The site on this 2'-5' RNA ligase from Comamonadaceae mixes two kinds of chemistry. Its helices, strand and C-terminal tail present hydrophobic side chains among arginines and aspartates, so a binder has to cover nonpolar surface without stranding charges.

Target sequence: MSQLHDLYYFLFPTPLAAETAKRLLQRLQGPCGAGRGEPMSLDRLHITLHYLGRFLNSIPREVIDLALAAGSAMDYEPFGVRLDVLQSRGGFEKGTFGTVELAPQAGAARELRGFQHALGNTMRRMGFAETQIRSHFHPHMTLHYKHERIDPMVVAPVAWTVTQFALVDSLYGLSRHDVLARWSLQARQQAFLDW

Starting nanobody (VHH): QVQLVESGGGLVQAGGSLRLSCAASGLIFIIPALGWFRQAPGKEREFVAAISVGGGTKYADSVKGRFTISRDNSKNTQYLQMNSLKPEDTAVYYCAAKSNVELPNGGPRTYWGQGTQVTVSS

Here is the predicted structure of the unmutated complex.
Amino acid sequence: MSQLHDLYYFLFPTPLAAETAKRLLQRLQGPCGAGRGEPMSLDRLHITLHYLGRFLNSIPREVIDLALAAGSAMDYEPFGVRLDVLQSRGGFEKGTFGTVELAPQAGAARELRGFQHALGNTMRRMGFAETQIRSHFHPHMTLHYKHERIDPMVVAPVAWTVTQFALVDSLYGLSRHDVLARWSLQARQQAFLDW
Amino acid sequence: QVQLVESGGGLVQAGGSLRLSCAASGLIFIIPALGWFRQAPGKEREFVAAISVGGGTKYADSVKGRFTISRDNSKNTQYLQMNSLKPEDTAVYYCAAKSNVELPNGGPRTYWGQGTQVTVSS
């Protein structure tokens, strides 16, 4: 049986931030058709940092090893994320719907962008091809698929301190994310003190 | 699979110097902190020194000013320069590596070398 695997680096919101995002999603699901479609489940909320590729049946061990090495080479302190713009992406054709996402305001998210760029640099050092390294980063967290277009609006922020990131195997068609590895971000002095 | 191999131990007179080396092999880039521990006969293993991937260092109070840890990332090797050695520094010295990654079958791990004997005579 053929199985496609999509390999990513993800950030996950904290449980509290995910619940805040769910409340915003519930406000989007009114009595009209906008409440239909495919809302993102709480346990699947994420920010995609990089897409490393699609693999048939298994991810090559070499790719996993390089991704583990790249993630492990990150020397980055915890940082804040604030998503406070609710907006649509795609779905402009008659009879189709797009996604609804949370995103930072324009010019915001310096630390998140710096982290994603730093991770891209470690991936490059480990030998990932430039086609596997996202250079144009649009930070966002998808809340809903197949939703009618909404006008952009500033909302109560979904915010958390990023202390972890993950390497994730997304099994296409199974609605399943397998976390292959998880890294904690720590202050430099903290990395010594916990021996 | 990560493997740690120590070298450079031996017998030295008090006041002398030794340089320990620890070569790491395997997926070295999943090892954010490298360190040294020591164990004297009849005592518990104690922390000596550590160095992060970013170069930050930490030392036990008993060795500050006398010992210097360093790492050469291009050679996947760490070093412990031990100066002004005292008889109480006599111990088996263990190289250690600590991963920062949590895998499905276990959290962050500490890897240990087999140890190298350091003996400081009066």

Numbering is sequential along each chain, with no antibody scheme applied. All structures and outcomes here are computed, and none has experimental support. Mutations are always in the binder and are made on the working design, the best so far, which is initially the starting nanobody.

Our model estimates that I28→L, in CDR1, leaves binding about the same. The isoleucine has no consistent partner, whereas the leucine rests against target D65. The extra contact brings no clear benefit, and the mutation is not kept.

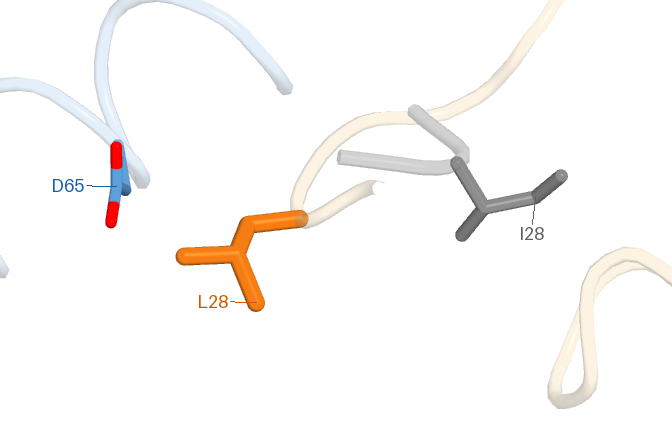
I28→L beside target D65, with the old side chain gray, the new one orange and target residues blue. The close-ups each come from a single predicted structure, whose polar contacts are dashed; the discussion ignores those that don't recur across predictions.

Introducing F29→V in CDR1 and V101→A in CDR3 lowers predicted affinity. F29 lies against target A69 and V101 against target W183. The variant cannot be placed reliably, but both mutations shrink hydrophobic side chains, so lost packing is a plausible cause.

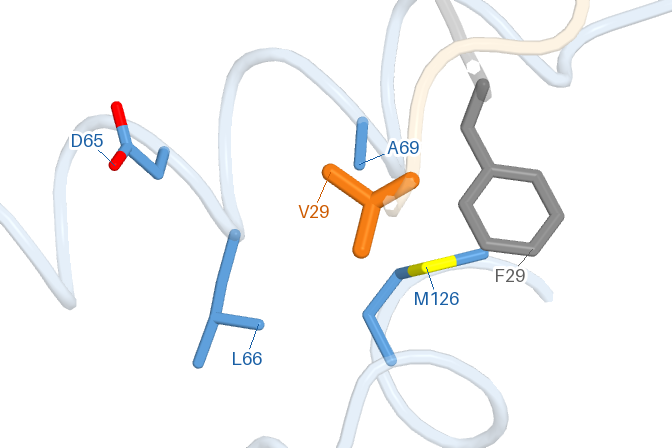
F29→V with target D65, L66, A69 and M126.

With L27→I in CDR1 and G54→L and T57→I in CDR2, modelled binding holds steady. Position 27 stays out of contact and I57 only grazes target L193. G54 skims target D75, while its leucine replacement reaches target Q189. Binder I30 also takes over from F29 against target A69. The rearrangement yields no net gain and is set aside.

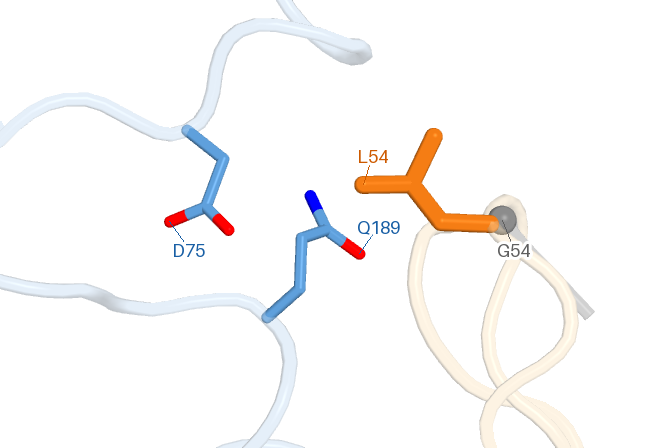
G54→L with target D75 and Q189.

Predicted binding after I30→G in CDR1 and S52→K in CDR2 is weaker. I30 brushes target A69 and S72, S52 has no regular partner, and the new pose is uncertain. Glycine may loosen CDR1, or lysine may sit poorly near target R188.

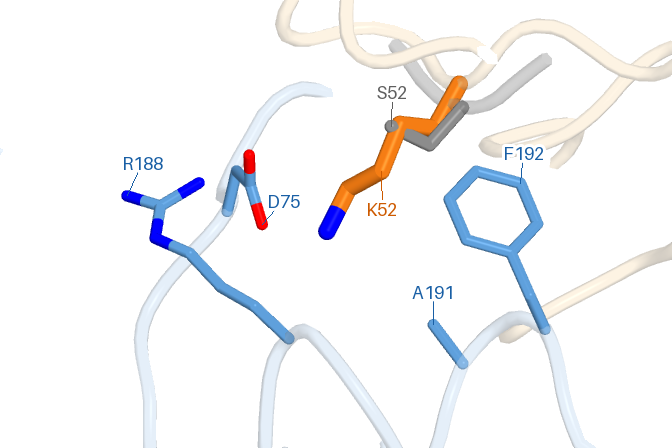
S52→K with target D75, R188, A191 and F192.

The variant with F29→Q in CDR1 and G56→L in CDR2 is expected to reduce binding. No dependable pose emerges. Glutamine may be a poor substitute for the ring against target A69, although G56, which makes no lasting contact, could matter for loop shape.

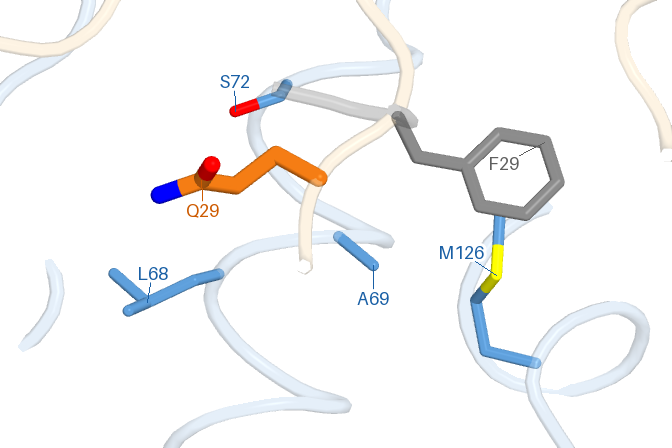
F29→Q with target L68, A69, S72 and M126.

Against the working design, L34→P in CDR1 with N100→F in CDR3 lowers computed affinity sharply. L34 only skims target W195, while N100 hydrogen-bonds to the backbone of target S72. The variant's placement is unresolved. Phenylalanine cannot make that side-chain bond, and proline may distort the binder's backbone, so either could be responsible.

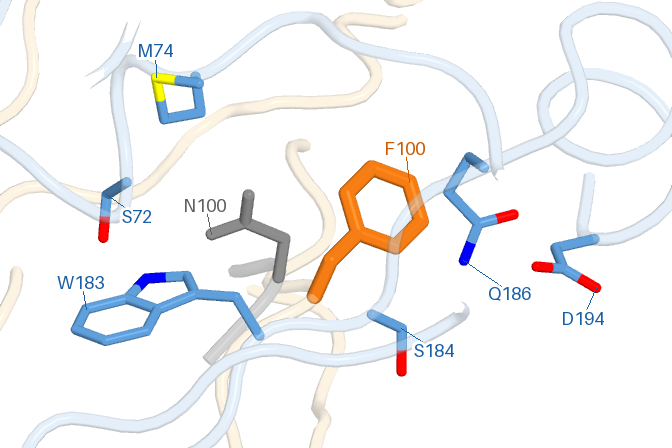
N100→F with target S72, M74, W183 and S184.

Our model estimates that L34→M and G35→V in CDR1, with A96→M in CDR3, diminish binding. All three original residues border target W195, with A96 nestled against it. There is no trustworthy new pose, but larger side chains may crowd the space the indole needs. The starting nanobody remains the working design.

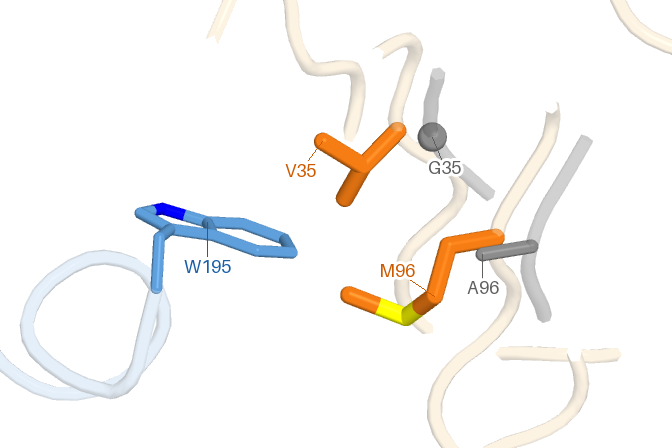
A96→M and G35→V around target W195.

Introducing A33→I in CDR1 and L103→F in CDR3 raises predicted affinity. Where alanine meets only target W195, isoleucine also reaches target A191 and F192. Phenylalanine keeps the leucine's contact with target A181 and adds target L68. CDR2 engages too, with A50 against target F192 and V53 and G54 at target D75, while several contacts lapse, including the bond from binder N100 to target S72. Fuller hydrophobic coverage probably explains the gain, though the credit cannot be divided. This becomes the working design.

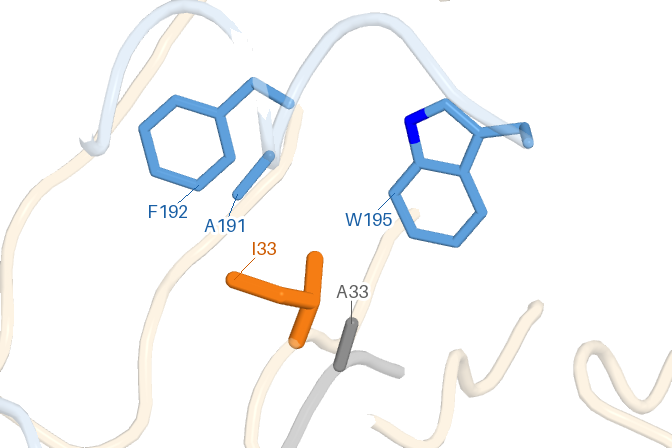
A33→I with target A191, F192 and W195.

With I28→L on this new background, modelled binding is essentially unchanged. Here the isoleucine already leans on target D65, and leucine touches it more lightly. The position seems indifferent to which isomer it carries, and isoleucine stays.

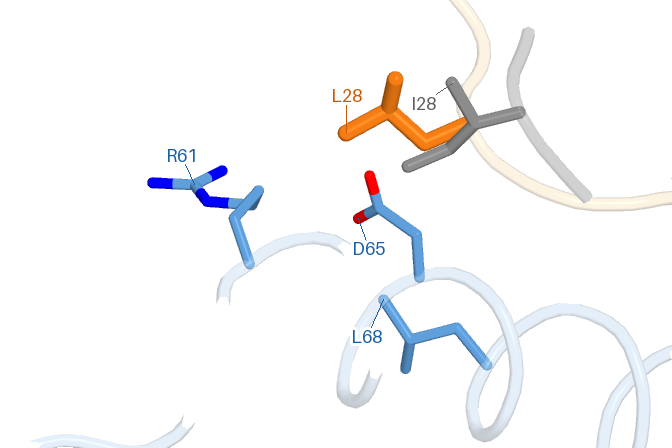
I28→L with target R61, D65 and L68.

Predicted binding after I28→L, G54→D and the CDR3 mutation E102→S is weaker. Beforehand, I28 contacts target D65, the G54 backbone hydrogen-bonds to target D75, and E102 pairs backbone to backbone with target R182. The new pose is too uncertain to read. Since I28→L alone is neutral, suspicion falls on the others, perhaps on an aspartate placed near D75 in this arrangement.

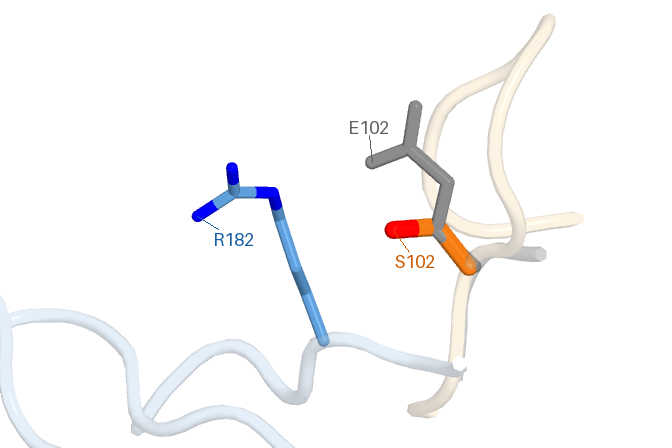
E102→S with target R182.

The variant with I51→V and G54→N in CDR2 and P104→Q in CDR3 is expected to reduce binding greatly. I51 grazes target F192, P104 grazes target V179 and L180, and G54 bonds to target D75. With no credible new pose, the cause is open. Replacing glycine and proline could reshape both loops.

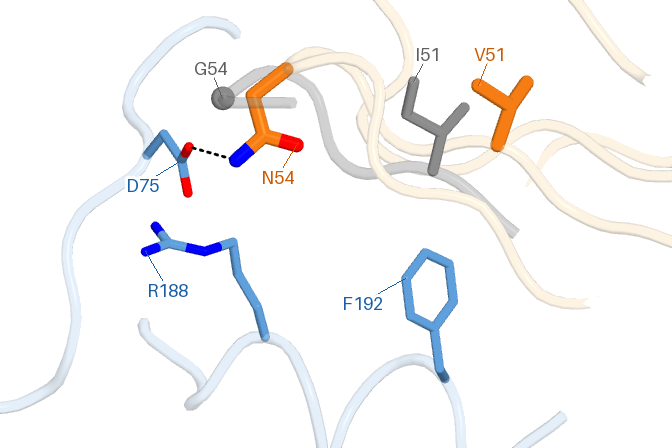
G54→N and I51→V with target D75, R188 and F192.

Against the working design, K58→L in CDR2 with E102→L keeps computed affinity at baseline. L58 meets target F192 as the lysine does. L102 retains the backbone bond to target R182 and spreads over target Q164, R182, W183 and S184, but binder F103 loses target L68. Gains and losses may cancel, and neither mutation is kept.

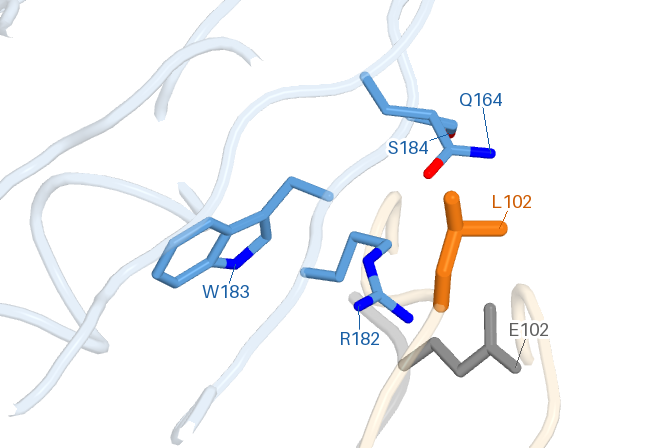
E102→L with target Q164, R182, W183 and S184.

Our model estimates that I28→L and E102→S, together with S99→T in CDR3, boost binding. L28 has a lighter hold than isoleucine on target D65, position 99 has no stable partner before or after, and S102 preserves the backbone bond to target R182. These contacts do not explain the gain. Threonine may steady CDR3, but it is not tested alone. All three mutations enter the working design.

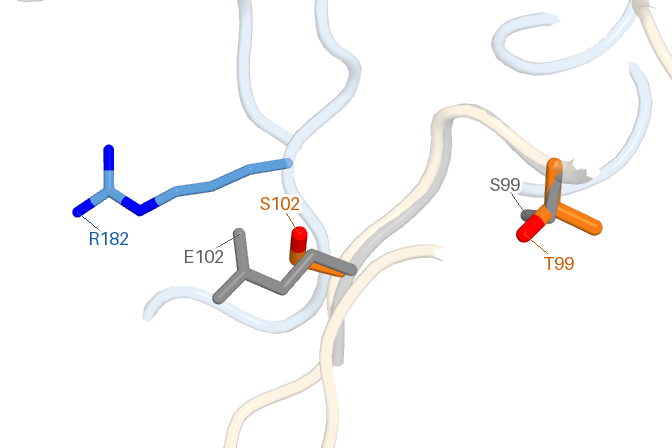
E102→S and S99→T with target R182.

Introducing F29→L, L34→P and F103→K lowers predicted affinity severely and leaves the pose undetermined. F29 covers target L68, A69 and S72, F103 covers target L68 and A181, and L34 skims target W195. Both rings leave a largely nonpolar patch, one replaced by a charge. L34→P also appears in an earlier steep loss, so backbone distortion is another candidate.

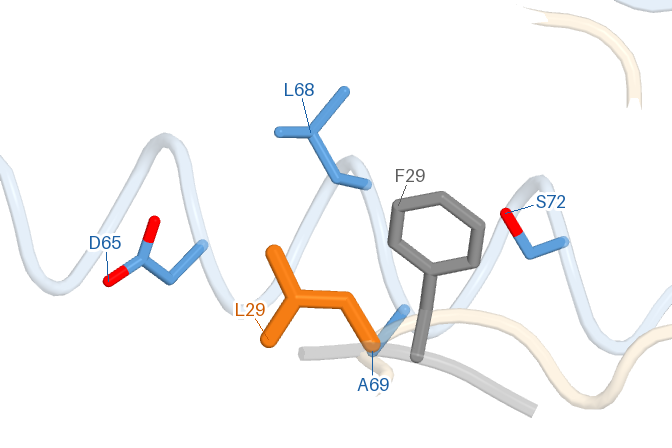
F29→L with target D65, L68, A69 and S72.

With P32→Y in CDR1, modelled binding improves. The proline brushes target S72, yet the tyrosine makes no persistent contact, so the effect appears indirect. Binder I30 gains target A69, I31 gains target L68 and V53 gains target S72. Meanwhile binder F29 leaves A69 and S72, and binder S52 loses a hydrogen bond to target D75. Removing proline may let CDR1 settle better along the helix. The mutation is carried forward.

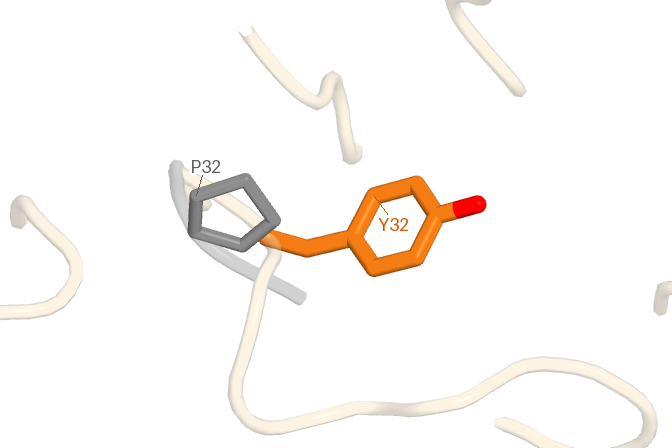
P32→Y, with no target residue close enough to be drawn.

Predicted binding after S52→A and G54→D is stronger. A52 keeps the serine's contact with target F192 and adds target R188. G54 by now only grazes target A73, whereas D54 forms salt bridges with target R125 and R188. Binder N100 also gains a hydrogen bond to the backbone of target S184. Charge pairing is an attractive explanation, but G54→D is also part of an earlier loss, so any benefit probably depends on the surrounding residues and the position of CDR2. Both mutations join the working design.

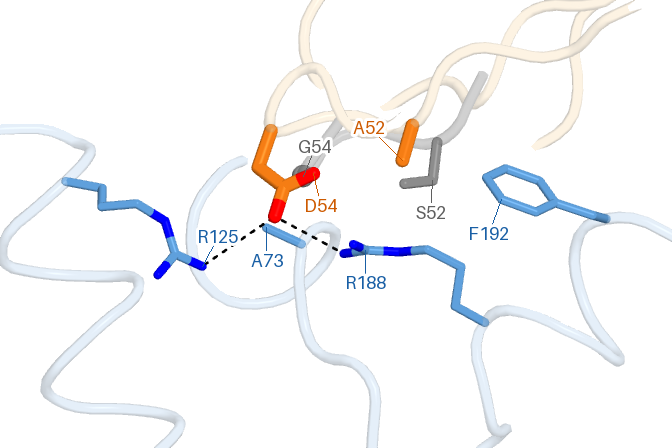
S52→A and G54→D with target A73, R125, R188 and F192.

The variant with I30→W and the CDR3 mutation T110→F is expected to reduce binding. Tryptophan keeps the isoleucine's contact with target D65 but loses target A69, and phenylalanine gives up the threonine's contact with target W195. Binder L28 also leaves D65, and binder K98 no longer lies against target D194. The rings seem too bulky for these places, and neither is kept.

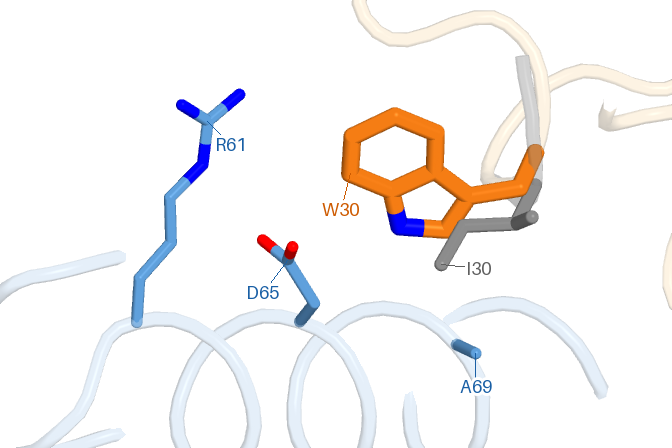
I30→W with target R61, D65 and A69.

The best design overall carries I28→L, P32→Y, A33→I, S52→A, G54→D, S99→T, E102→S and L103→F. It is predicted to bind far better than the starting nanobody, with a confidently modelled interface.

Final sequence: QVQLVESGGGLVQAGGSLRLSCAASGLLFIIYILGWFRQAPGKEREFVAAIAVDGGTKYADSVKGRFTISRDNSKNTQYLQMNSLKPEDTAVYYCAAKTNVSFPNGGPRTYWGQGTQVTVSS

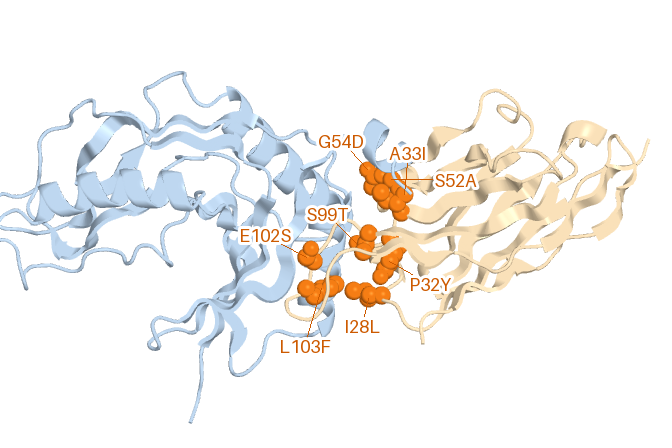
The final complex, with the target pale blue, the binder pale orange and side chains that differ from the start as orange spheres.

The predictions favor a close hydrophobic fit around the target's tail. Target W195 is enclosed by binder I33, F37, A96, K98, T110 and W112, with K98 also hydrogen-bonding to the tail's backbone. Target F192 is met by binder I33, A50, A52 and K58. Along the target helix from D65 to A73, they favor aliphatic side chains at binder positions 28, 30, 31 and 53, and an aromatic ring at 103 spanning target L68 and A181.

At the target's strand, binder V101 covers W183, and position 102 pairs with R182 through its backbone, whether it carries glutamate, leucine or serine. Polar side chains are favored where they have partners: binder N100 at the backbone of target S184, and binder D54 when CDR2 can reach target R125 and R188.

The predictions argue against proline at binder position 32 and, less certainly because the mutations come in groups, against proline at 34, replacing F29, a charge at 103, and extra bulk at 30, 35, 96 or 110.